User: The target is a DUF1579 domain-containing protein from Nocardioides, and the binder is a nanobody.

Target: MVDLTALPPGLYRGTVSGEESGDCQCRIEVRRLTEHALSLDYEAVGLDGLQHVEHTIVTSSALHVTAGEFPDVVTFRMSATGQYVADGAPFPMEIHAGWDGGSLTWAWHWAVPGEDLREKSRATTRPVR

Starting nanobody: QLQLVESGGGLVQAGGSLRLSCTASGFSSLMGWFRQGPGKEREFVASITVRGGRTYYADSVKGRFTISRDNAKNTLYLQMNSLKSEDTAVYYCAATLDMFGNPRLSERDVLYWGKGTRVTVSS

Backbone model:
Amino acid sequence: MVDLTALPPGLYRGTVSGEESGDCQCRIEVRRLTEHALSLDYEAVGLDGLQHVEHTIVTSSALHVTAGEFPDVVTFRMSATGQYVADGAPFPMEIHAGWDGGSLTWAWHWAVPGEDLREKSRATTRPVR
Amino acid sequence: QLQLVESGGGLVQAGGSLRLSCTASGFSSLMGWFRQGPGKEREFVASITVRGGRTYYADSVKGRFTISRDNAKNTLYLQMNSLKSEDTAVYYCAATLDMFGNPRLSERDVLYWGKGTRVTVSS
């Protein structure tokens, strides 16, 4: 079970891939907000410019996510099996996050209701100094 | 919750034109049109990203159909010109999320469907 509140603040860079998209450059800015919370500011940039932006407040048990695709904040809560599961969203969504001390991974999983969740995107990033 | 309402279907002679509309009552990032002709499987027609306006068309309609969107009205349009009898179908508005600006819309990834509007092209 990952504790994202232990992420070192700073800039992370890497790539993100999706099911029907080519790889994009990805950057994540991590900032300490309080002793209990971080912000994660995520951008994906492809050949045609900025593709995706999301902003997340991270606490020990939850992610509070806003993105251009959502009109409101979506809260994801840590499950017993270690993924963040959307609370109150109109369709099933999960964020699968990992930190091993050197690499931060951030993956979106969702599906139409009644279908098994599928990985829609995965970012793999590393701290930049 | 996203709601999709189509309009604009009807009877038209071959070679004619129609414009379909779809009004959305919520938010999505990728919208498009599918159609189902008599005795056929539902097939992709056209799609457009809400942000950036990138489009994708099925080969069978390219050059004849134009998809567009009025973001202020949250309304999707399909302008259909040079209609052929094989364009006869029920046309469905579709919506989903795409976080990477990819206009390609797979039926299996559609989160919301409209009820459909019938287009009949008479010869």
């Amino acid at each position: 079970m990952v504790d994202l509140t232990a992420l070192p603040p700073g800039l992370y860079r890497g790539t993100v891939s999706g099911e029907e998209s080519g790889d994009c450059q990805c950057r994540i800015e991590v900032r300490r907000l309080t002793e209990h919370a971080l912000s994660l500011d995520y951008e994906a940039v492809g050949l045609d410019g900025l593709q995706h932006v999301e902003h997340t407040i991270v606490t020990s048990s939850a992610l509070h996510v806003t993105a251009g695709e959502f009109p409101d904040v979506v809260t994801f809560r840590m499950s017993a099996t270690g993924q963040y599961v959307a609370d109150g969203a109109p369709f099933p969504m999960e964020i699968h996050a990992g930190w091993d001390g050197g690499s931060l991974t951030w993956a979106w999983h969702w599906a139409v209701p009644g279908e098994d969740l599928r990985e829609k995107s995965r970012a793999t990033t590393r701290p930049v100094r | 919750q996203l709601q999709l309402v189509e309009s604009g279907g009807g009877l038209v002679q071959a070679g004619g034109s129609l414009r379909l509309s779809c009004t959305a009552s919520g938010f999505s990032s990728l919208m498009g049109w599918f159609r189902q002709g008599p005795g056929k499987e539902r097939e992709f027609v056209a799609s457009i990203t809400v942000r950036g306006g990138r489009t994708y068309y099925a080969d069978s309609v390219k050059g004849r159909f134009t998809i567009s969107r009025d973001n202020a009205k949250n309304t999707l349009y399909l302008q259909m010109n040079s209609l052929k009898s094989e364009d006869t179908a029920v046309y469905y508005c579709a919506a989903t999320l795409d976080m990477f600006g990819n206009p390609r819309l797979s039926e299996r990834d559609v989160l919301y469907w409209g009820k459909g509007t019938r287009v009949t092209v008479s010869s």

What is the site like?

Expert: Its strands and loops present aromatic residues, including Phe70, Phe91, Trp108 and Trp110, and charged ones: Glu19, Glu20, Glu69, Arg118 and Lys120. Numbering is sequential along each chain, not by an antibody scheme. All structures and binding effects here are computed, not measured.

User: What about isoleucine in place of the binder's Asp109, which salt-bridges target Arg118 and Lys120 near Glu19 and Glu20?

Expert: This variant is predicted to bind worse, with no reliable pose. Losing the bridges probably outweighs any relief from repulsion by the glutamates.

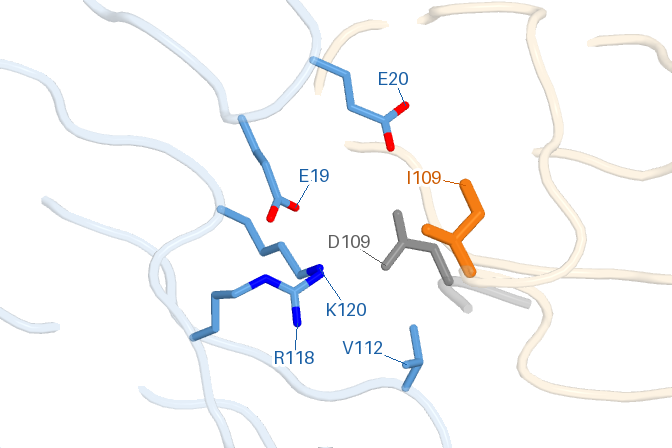
Isoleucine (orange) in place of Asp109 (gray), with target Glu19, Glu20, Arg118 and Lys120 (blue). These views use one predicted model apiece and draw its polar contacts as dashes; the description keeps to bonds found in a majority of the models.

User: And aspartate in place of Leu111, which rests against target Phe91, Trp110 and Val112?

Expert: That is expected to reduce affinity sharply, and the pose is uncertain. Burying a charge in this hydrophobic patch is likely costly.

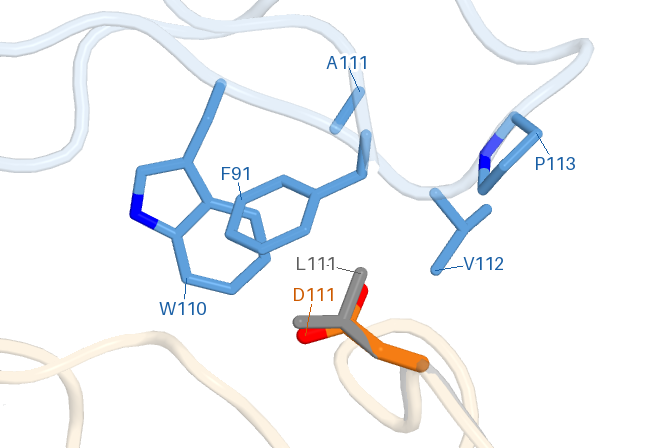
Aspartate in place of Leu111, overlaid on the earlier pose, with target Phe91, Trp110 and Val112.

User: Tyrosine in place of Leu97, which touches target Glu69, Phe70 and Phe91?

Expert: It is predicted to bind better and becomes the working design. The tyrosine lies against Phe70 and Phe91, whose rings may favor an aromatic partner. Binder Arg51 also gains a salt bridge to target Glu69.

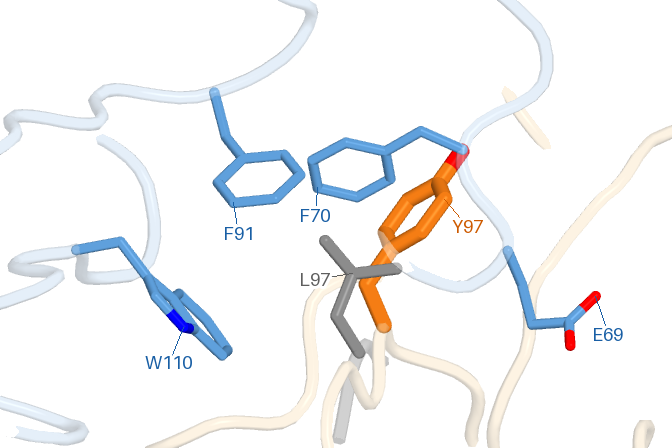
Tyrosine in place of Leu97, with target Glu69, Phe70 and Phe91.

User: What about tyrosine in place of that Arg51, plus arginine in place of Met99, which nestles against target His52, Phe70 and Trp108?

Expert: The pair is expected to reduce affinity. Tyr51 trades the salt bridge for a hydrogen bond to target Gly68's backbone. Arg99 bridges to target Glu20 but leaves Phe70 and Trp108. Either exchange could be responsible.

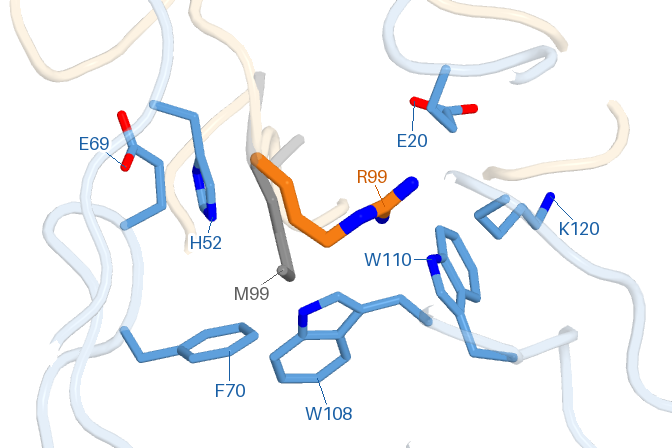
Arginine in place of Met99, with target Glu20, His52, Phe70 and Trp108.

User: Alanine in place of Tyr97, beside target Phe70 and Phe91, with tryptophan in place of Val110, which grazes target Val112?

Expert: Predicted binding is far worse, without a dependable pose. Alanine may leave a gap, or tryptophan may crowd the interface.

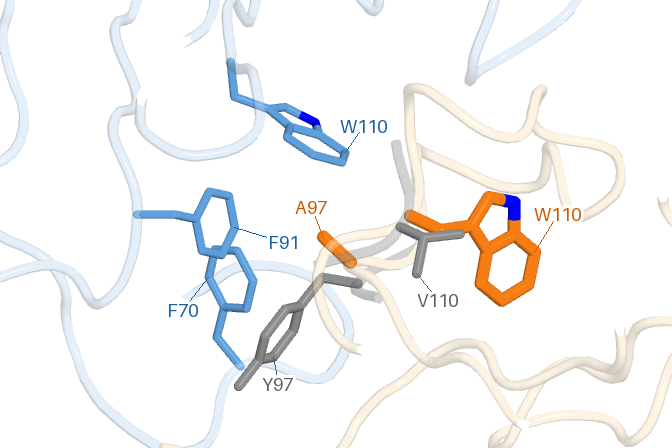
Alanine in place of Tyr97 and tryptophan in place of Val110, overlaid on the earlier pose, with target Phe70, Phe91 and Trp110.

User: Threonine in place of Met99, and tryptophan in place of Leu111? The methionine touches target His52, Phe70 and Trp108; the leucine, Phe91 and Val112.

Expert: This variant is predicted to bind far worse, and its placement is unresolved. Short, branched threonine may fill methionine's space poorly.

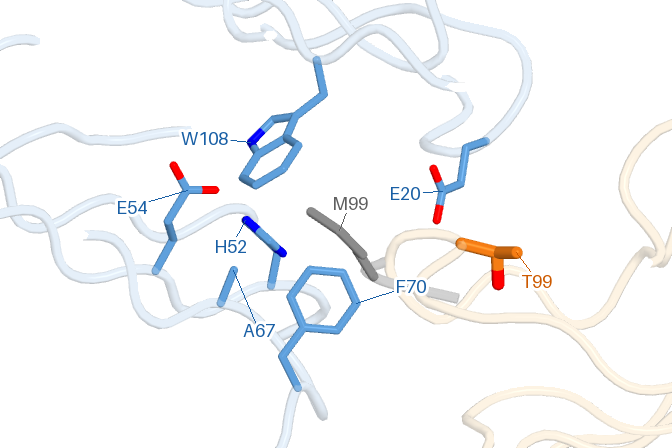
Threonine in place of Met99, overlaid on the earlier pose, with target His52, Phe70 and Trp108.

User: At those same positions, glutamine in place of Met99, again with tryptophan in place of Leu111?

Expert: It is predicted to bind worse than the working design. Gln99 keeps target His52 and Trp108 and hydrogen-bonds to Ser121, while Trp111 spreads over target Phe91 and Trp110 through Pro113. Only position 99 differs from the previous variant, so glutamine is tolerated better than threonine here, perhaps through its longer reach.

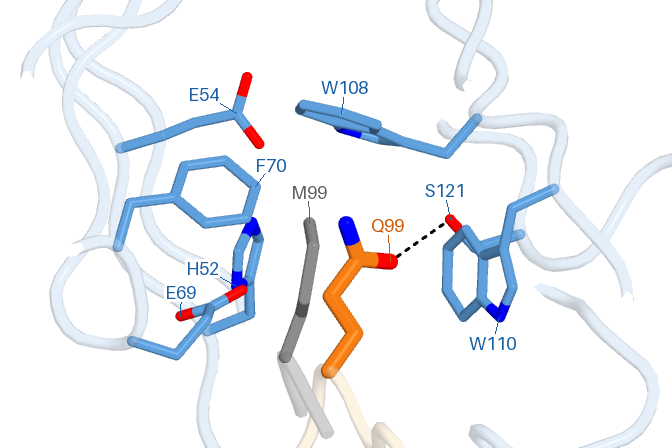
Glutamine in place of Met99, with target His52, Trp108 and Ser121.

User: Alanine in place of Arg51 and asparagine in place of Arg108, which pair with target Glu69 and Glu19 respectively?

Expert: Expect a large reduction in affinity. No trustworthy pose emerges. Removing both salt bridges is a plausible cause, though their shares cannot be separated.

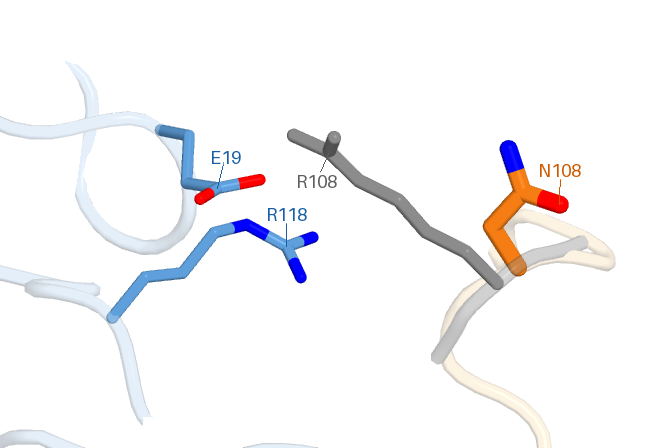
Asparagine in place of Arg108, with target Glu19 and Arg118.

User: Proline in place of Asn102, which hydrogen-bonds to target Glu20's backbone?

Expert: The mutation is expected to reduce affinity. Proline touches target Ser21 but cannot donate that bond, and binder Met99 loses its backbone bond to Glu20 too, probably loosening the hold on this target loop.

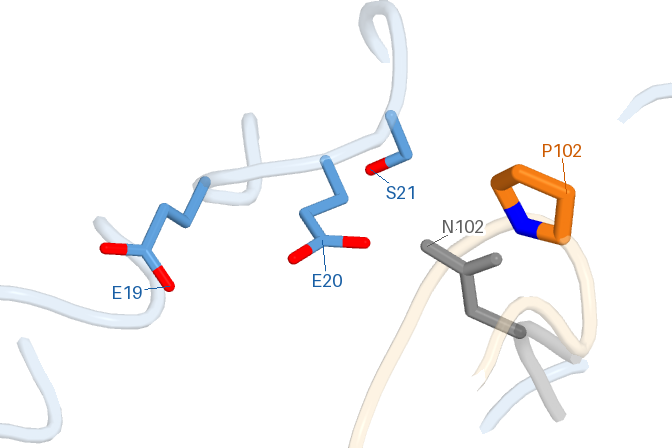
Proline in place of Asn102, with target Glu19, Glu20 and Ser21.

User: Serine in place of Thr96, which brushes target Trp110, with leucine in place of Met99, against target His52, Phe70 and Trp108?

Expert: This is predicted to bind better, and both mutations join the working design. Each keeps its predecessor's contacts, including position 99's backbone bonds to target Glu20 and His52, while binder Leu111 regains target Trp110. Leucine may offer similar packing with less flexibility, but serine could contribute too.

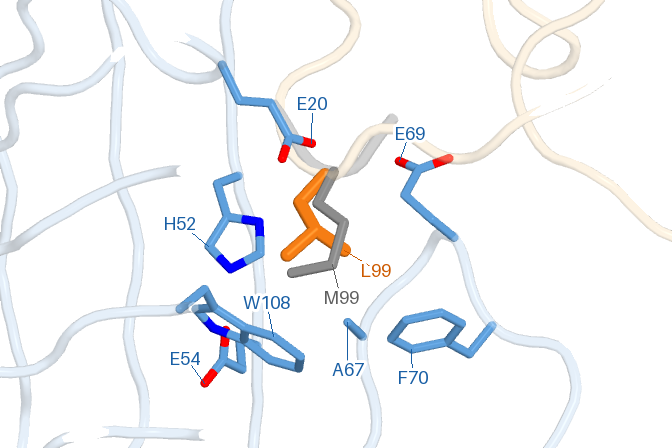
Leucine in place of Met99, with target Glu20, His52, Phe70 and Trp108.

User: Tyrosine in place of that Leu99, together with glutamine in place of Arg51, the partner of target Glu69?

Expert: The combination is predicted to bind far worse. Gln51 only skims target Gly68, and Tyr99 keeps Trp108 but loses both backbone bonds. The ring may displace the binder's loop, compounding the lost salt bridge.

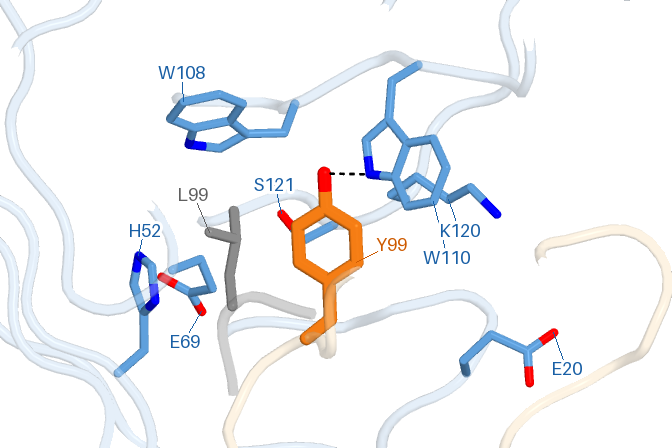
Tyrosine in place of Leu99, with target Glu20, His52 and Trp108.

User: Histidine in place of the same Leu99, and tryptophan in place of Asp109, which bridges to target Arg118 and Lys120?

Expert: Together they are expected to reduce affinity greatly. His99 shifts toward target Trp110 and Lys120, losing the backbone bonds. Trp109 makes broad contact, which apparently cannot replace the missing bonds and charge pairs.

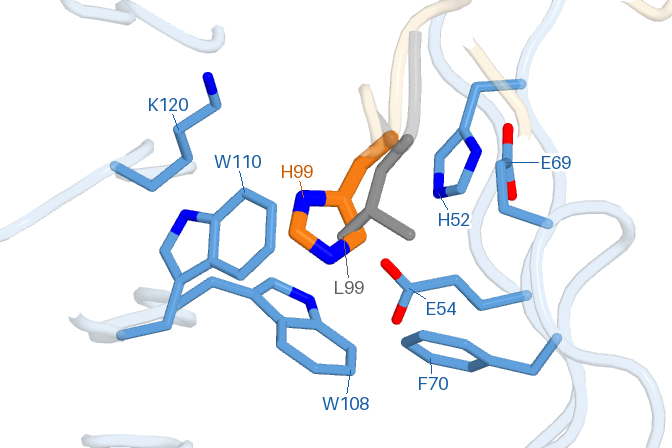
Histidine in place of Leu99, with target Trp108, Trp110 and Lys120.

User: Alanine in place of Arg51, paired with target Glu69, and tyrosine in place of Asp98, near the like-charged target Glu20?

Expert: Much worse binding is predicted. Ala51 has no stable contact, Tyr98 hardly reaches the target, and binder Leu99 loses its bond to Glu20. These losses seem to outweigh any eased repulsion.

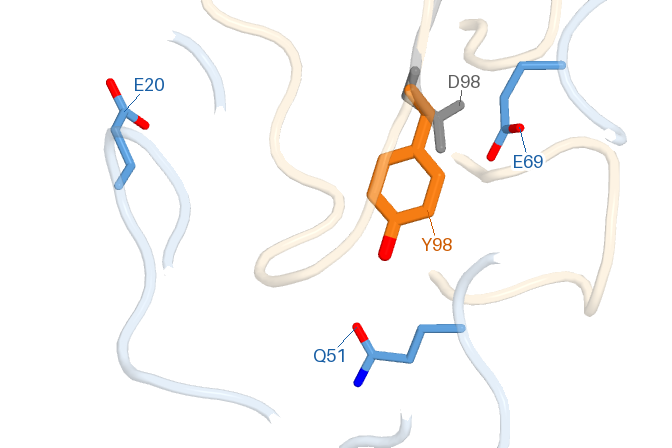
Tyrosine in place of Asp98, with target Glu20, Gln51 and Glu69.

User: Threonine in place of Ser29, against target Glu69, and tryptophan in place of Arg54, which hydrogen-bonds to target Asp48's backbone?

Expert: This variant is predicted to bind worse. Thr29 keeps Glu69, but Trp54 only brushes target Asp48 and Gly49. Binder Phe100 also loses a backbone bond to target Gln51, suggesting a wider disturbance.

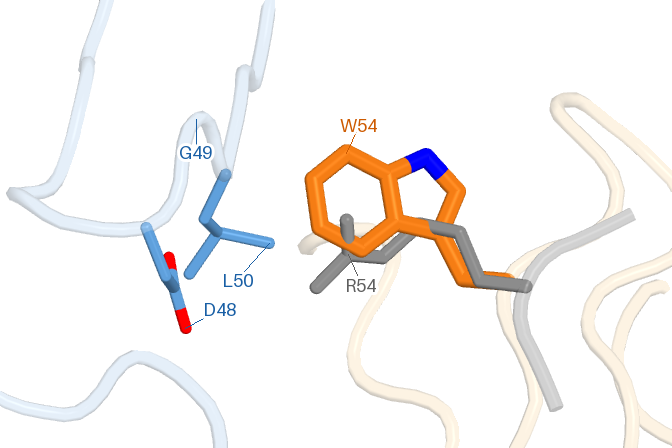
Tryptophan in place of Arg54, with target Asp48, Gly49 and Leu50.

User: Histidine in place of Phe27, which touches target Glu69 and Pro71, and phenylalanine in place of Tyr97, against target Phe70 and Phe91?

Expert: These are expected to enhance affinity, and the working design takes both. His27 makes no lasting contact, while Phe97 adds target Met93 and Trp110. Without the hydroxyl, the ring may settle deeper, although neither mutation is assessed alone.

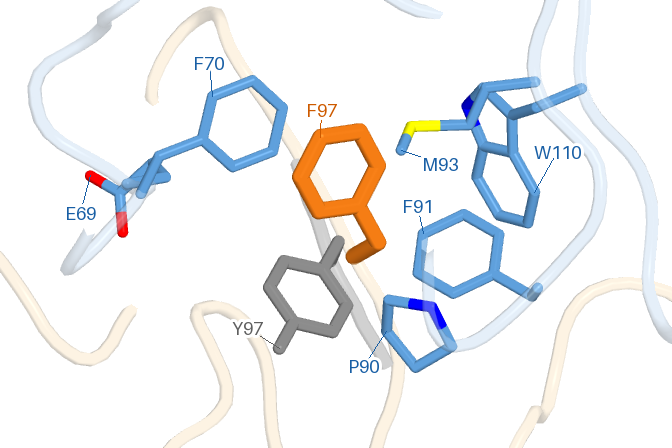
Phenylalanine in place of Tyr97, with target Phe70, Phe91, Met93 and Trp110.

User: Tyrosine in place of Arg54, which contacts target Asp48 and Gly49?

Expert: Predicted binding is about the same, so the working design keeps arginine. Tyrosine merely grazes Gly49, suggesting that the hydrogen bond to Asp48 adds little.

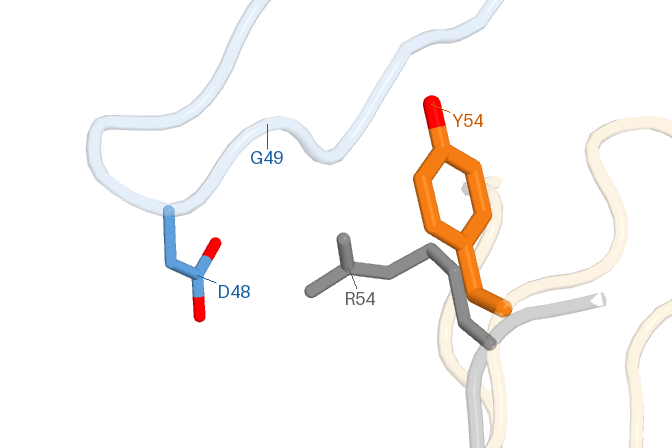
Tyrosine in place of Arg54, with target Asp48 and Gly49.

User: Lysine in place of Phe97, among target Phe70, Phe91, Met93 and Trp110, with serine in place of Gly101, which skims target Leu50 and Gln51?

Expert: Affinity is expected to fall steeply, and no clear pose is found. Lysine probably suits that hydrophobic cluster poorly, and serine may restrict the loop's shape.

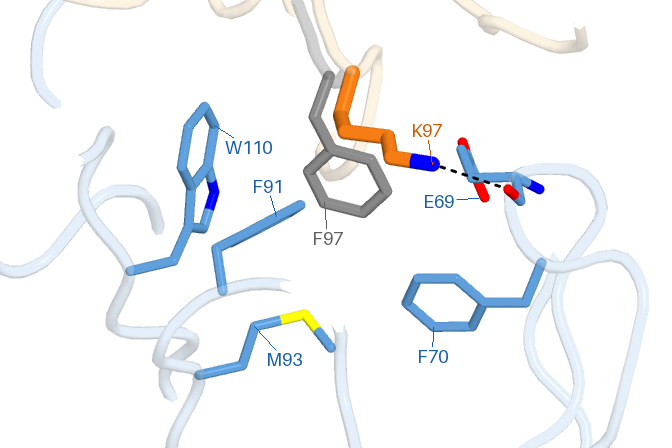
Lysine in place of Phe97, with target Phe70, Phe91, Met93 and Trp110.

User: Which design ranks highest overall?

Expert: The working design carrying His27, Ser96, Phe97 and Leu99. It is predicted to bind far better than the start, with a confidently modelled interface.

Its sequence: QLQLVESGGGLVQAGGSLRLSCTASGHSSLMGWFRQGPGKEREFVASITVRGGRTYYADSVKGRFTISRDNAKNTLYLQMNSLKSEDTAVYYCAASFDLFGNPRLSERDVLYWGKGTRVTVSS

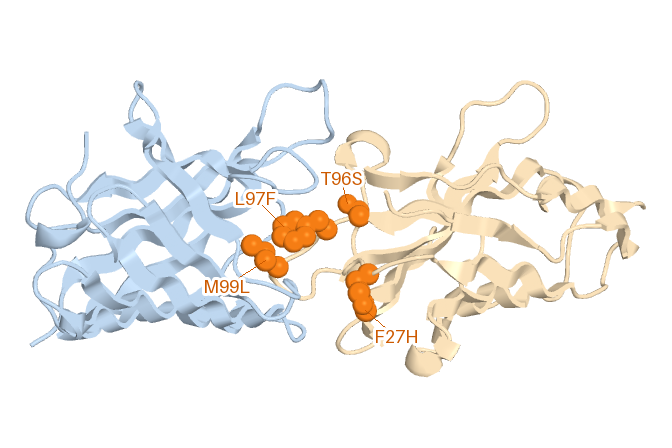
The whole final complex, target pale blue and binder pale orange, with side chains differing from the start as orange spheres.

User: What does this target want from a binder?

Expert: The predictions favor a hydrophobic center: an aromatic ring at binder position 97 against target Phe70 and Phe91, leucine at 99 against target His52 and Trp108, and leucine at 111 against target Phe91, Trp110 and Val112. Binder Phe100 also packs broadly, though no variant tests it.

Around that center, they favor keeping binder Asp109 for target Arg118 and Lys120, and binder Asn102 for target Glu20's backbone. Arginines at 51 and 108 appear to suit target Glu69 and Glu19, though that evidence, as for position 99, comes from paired mutations. Positions 27 and 54 look more tolerant.

They argue against charge at 97 or 111, polar or aromatic replacements at 99, and giving up salt bridges for bulk.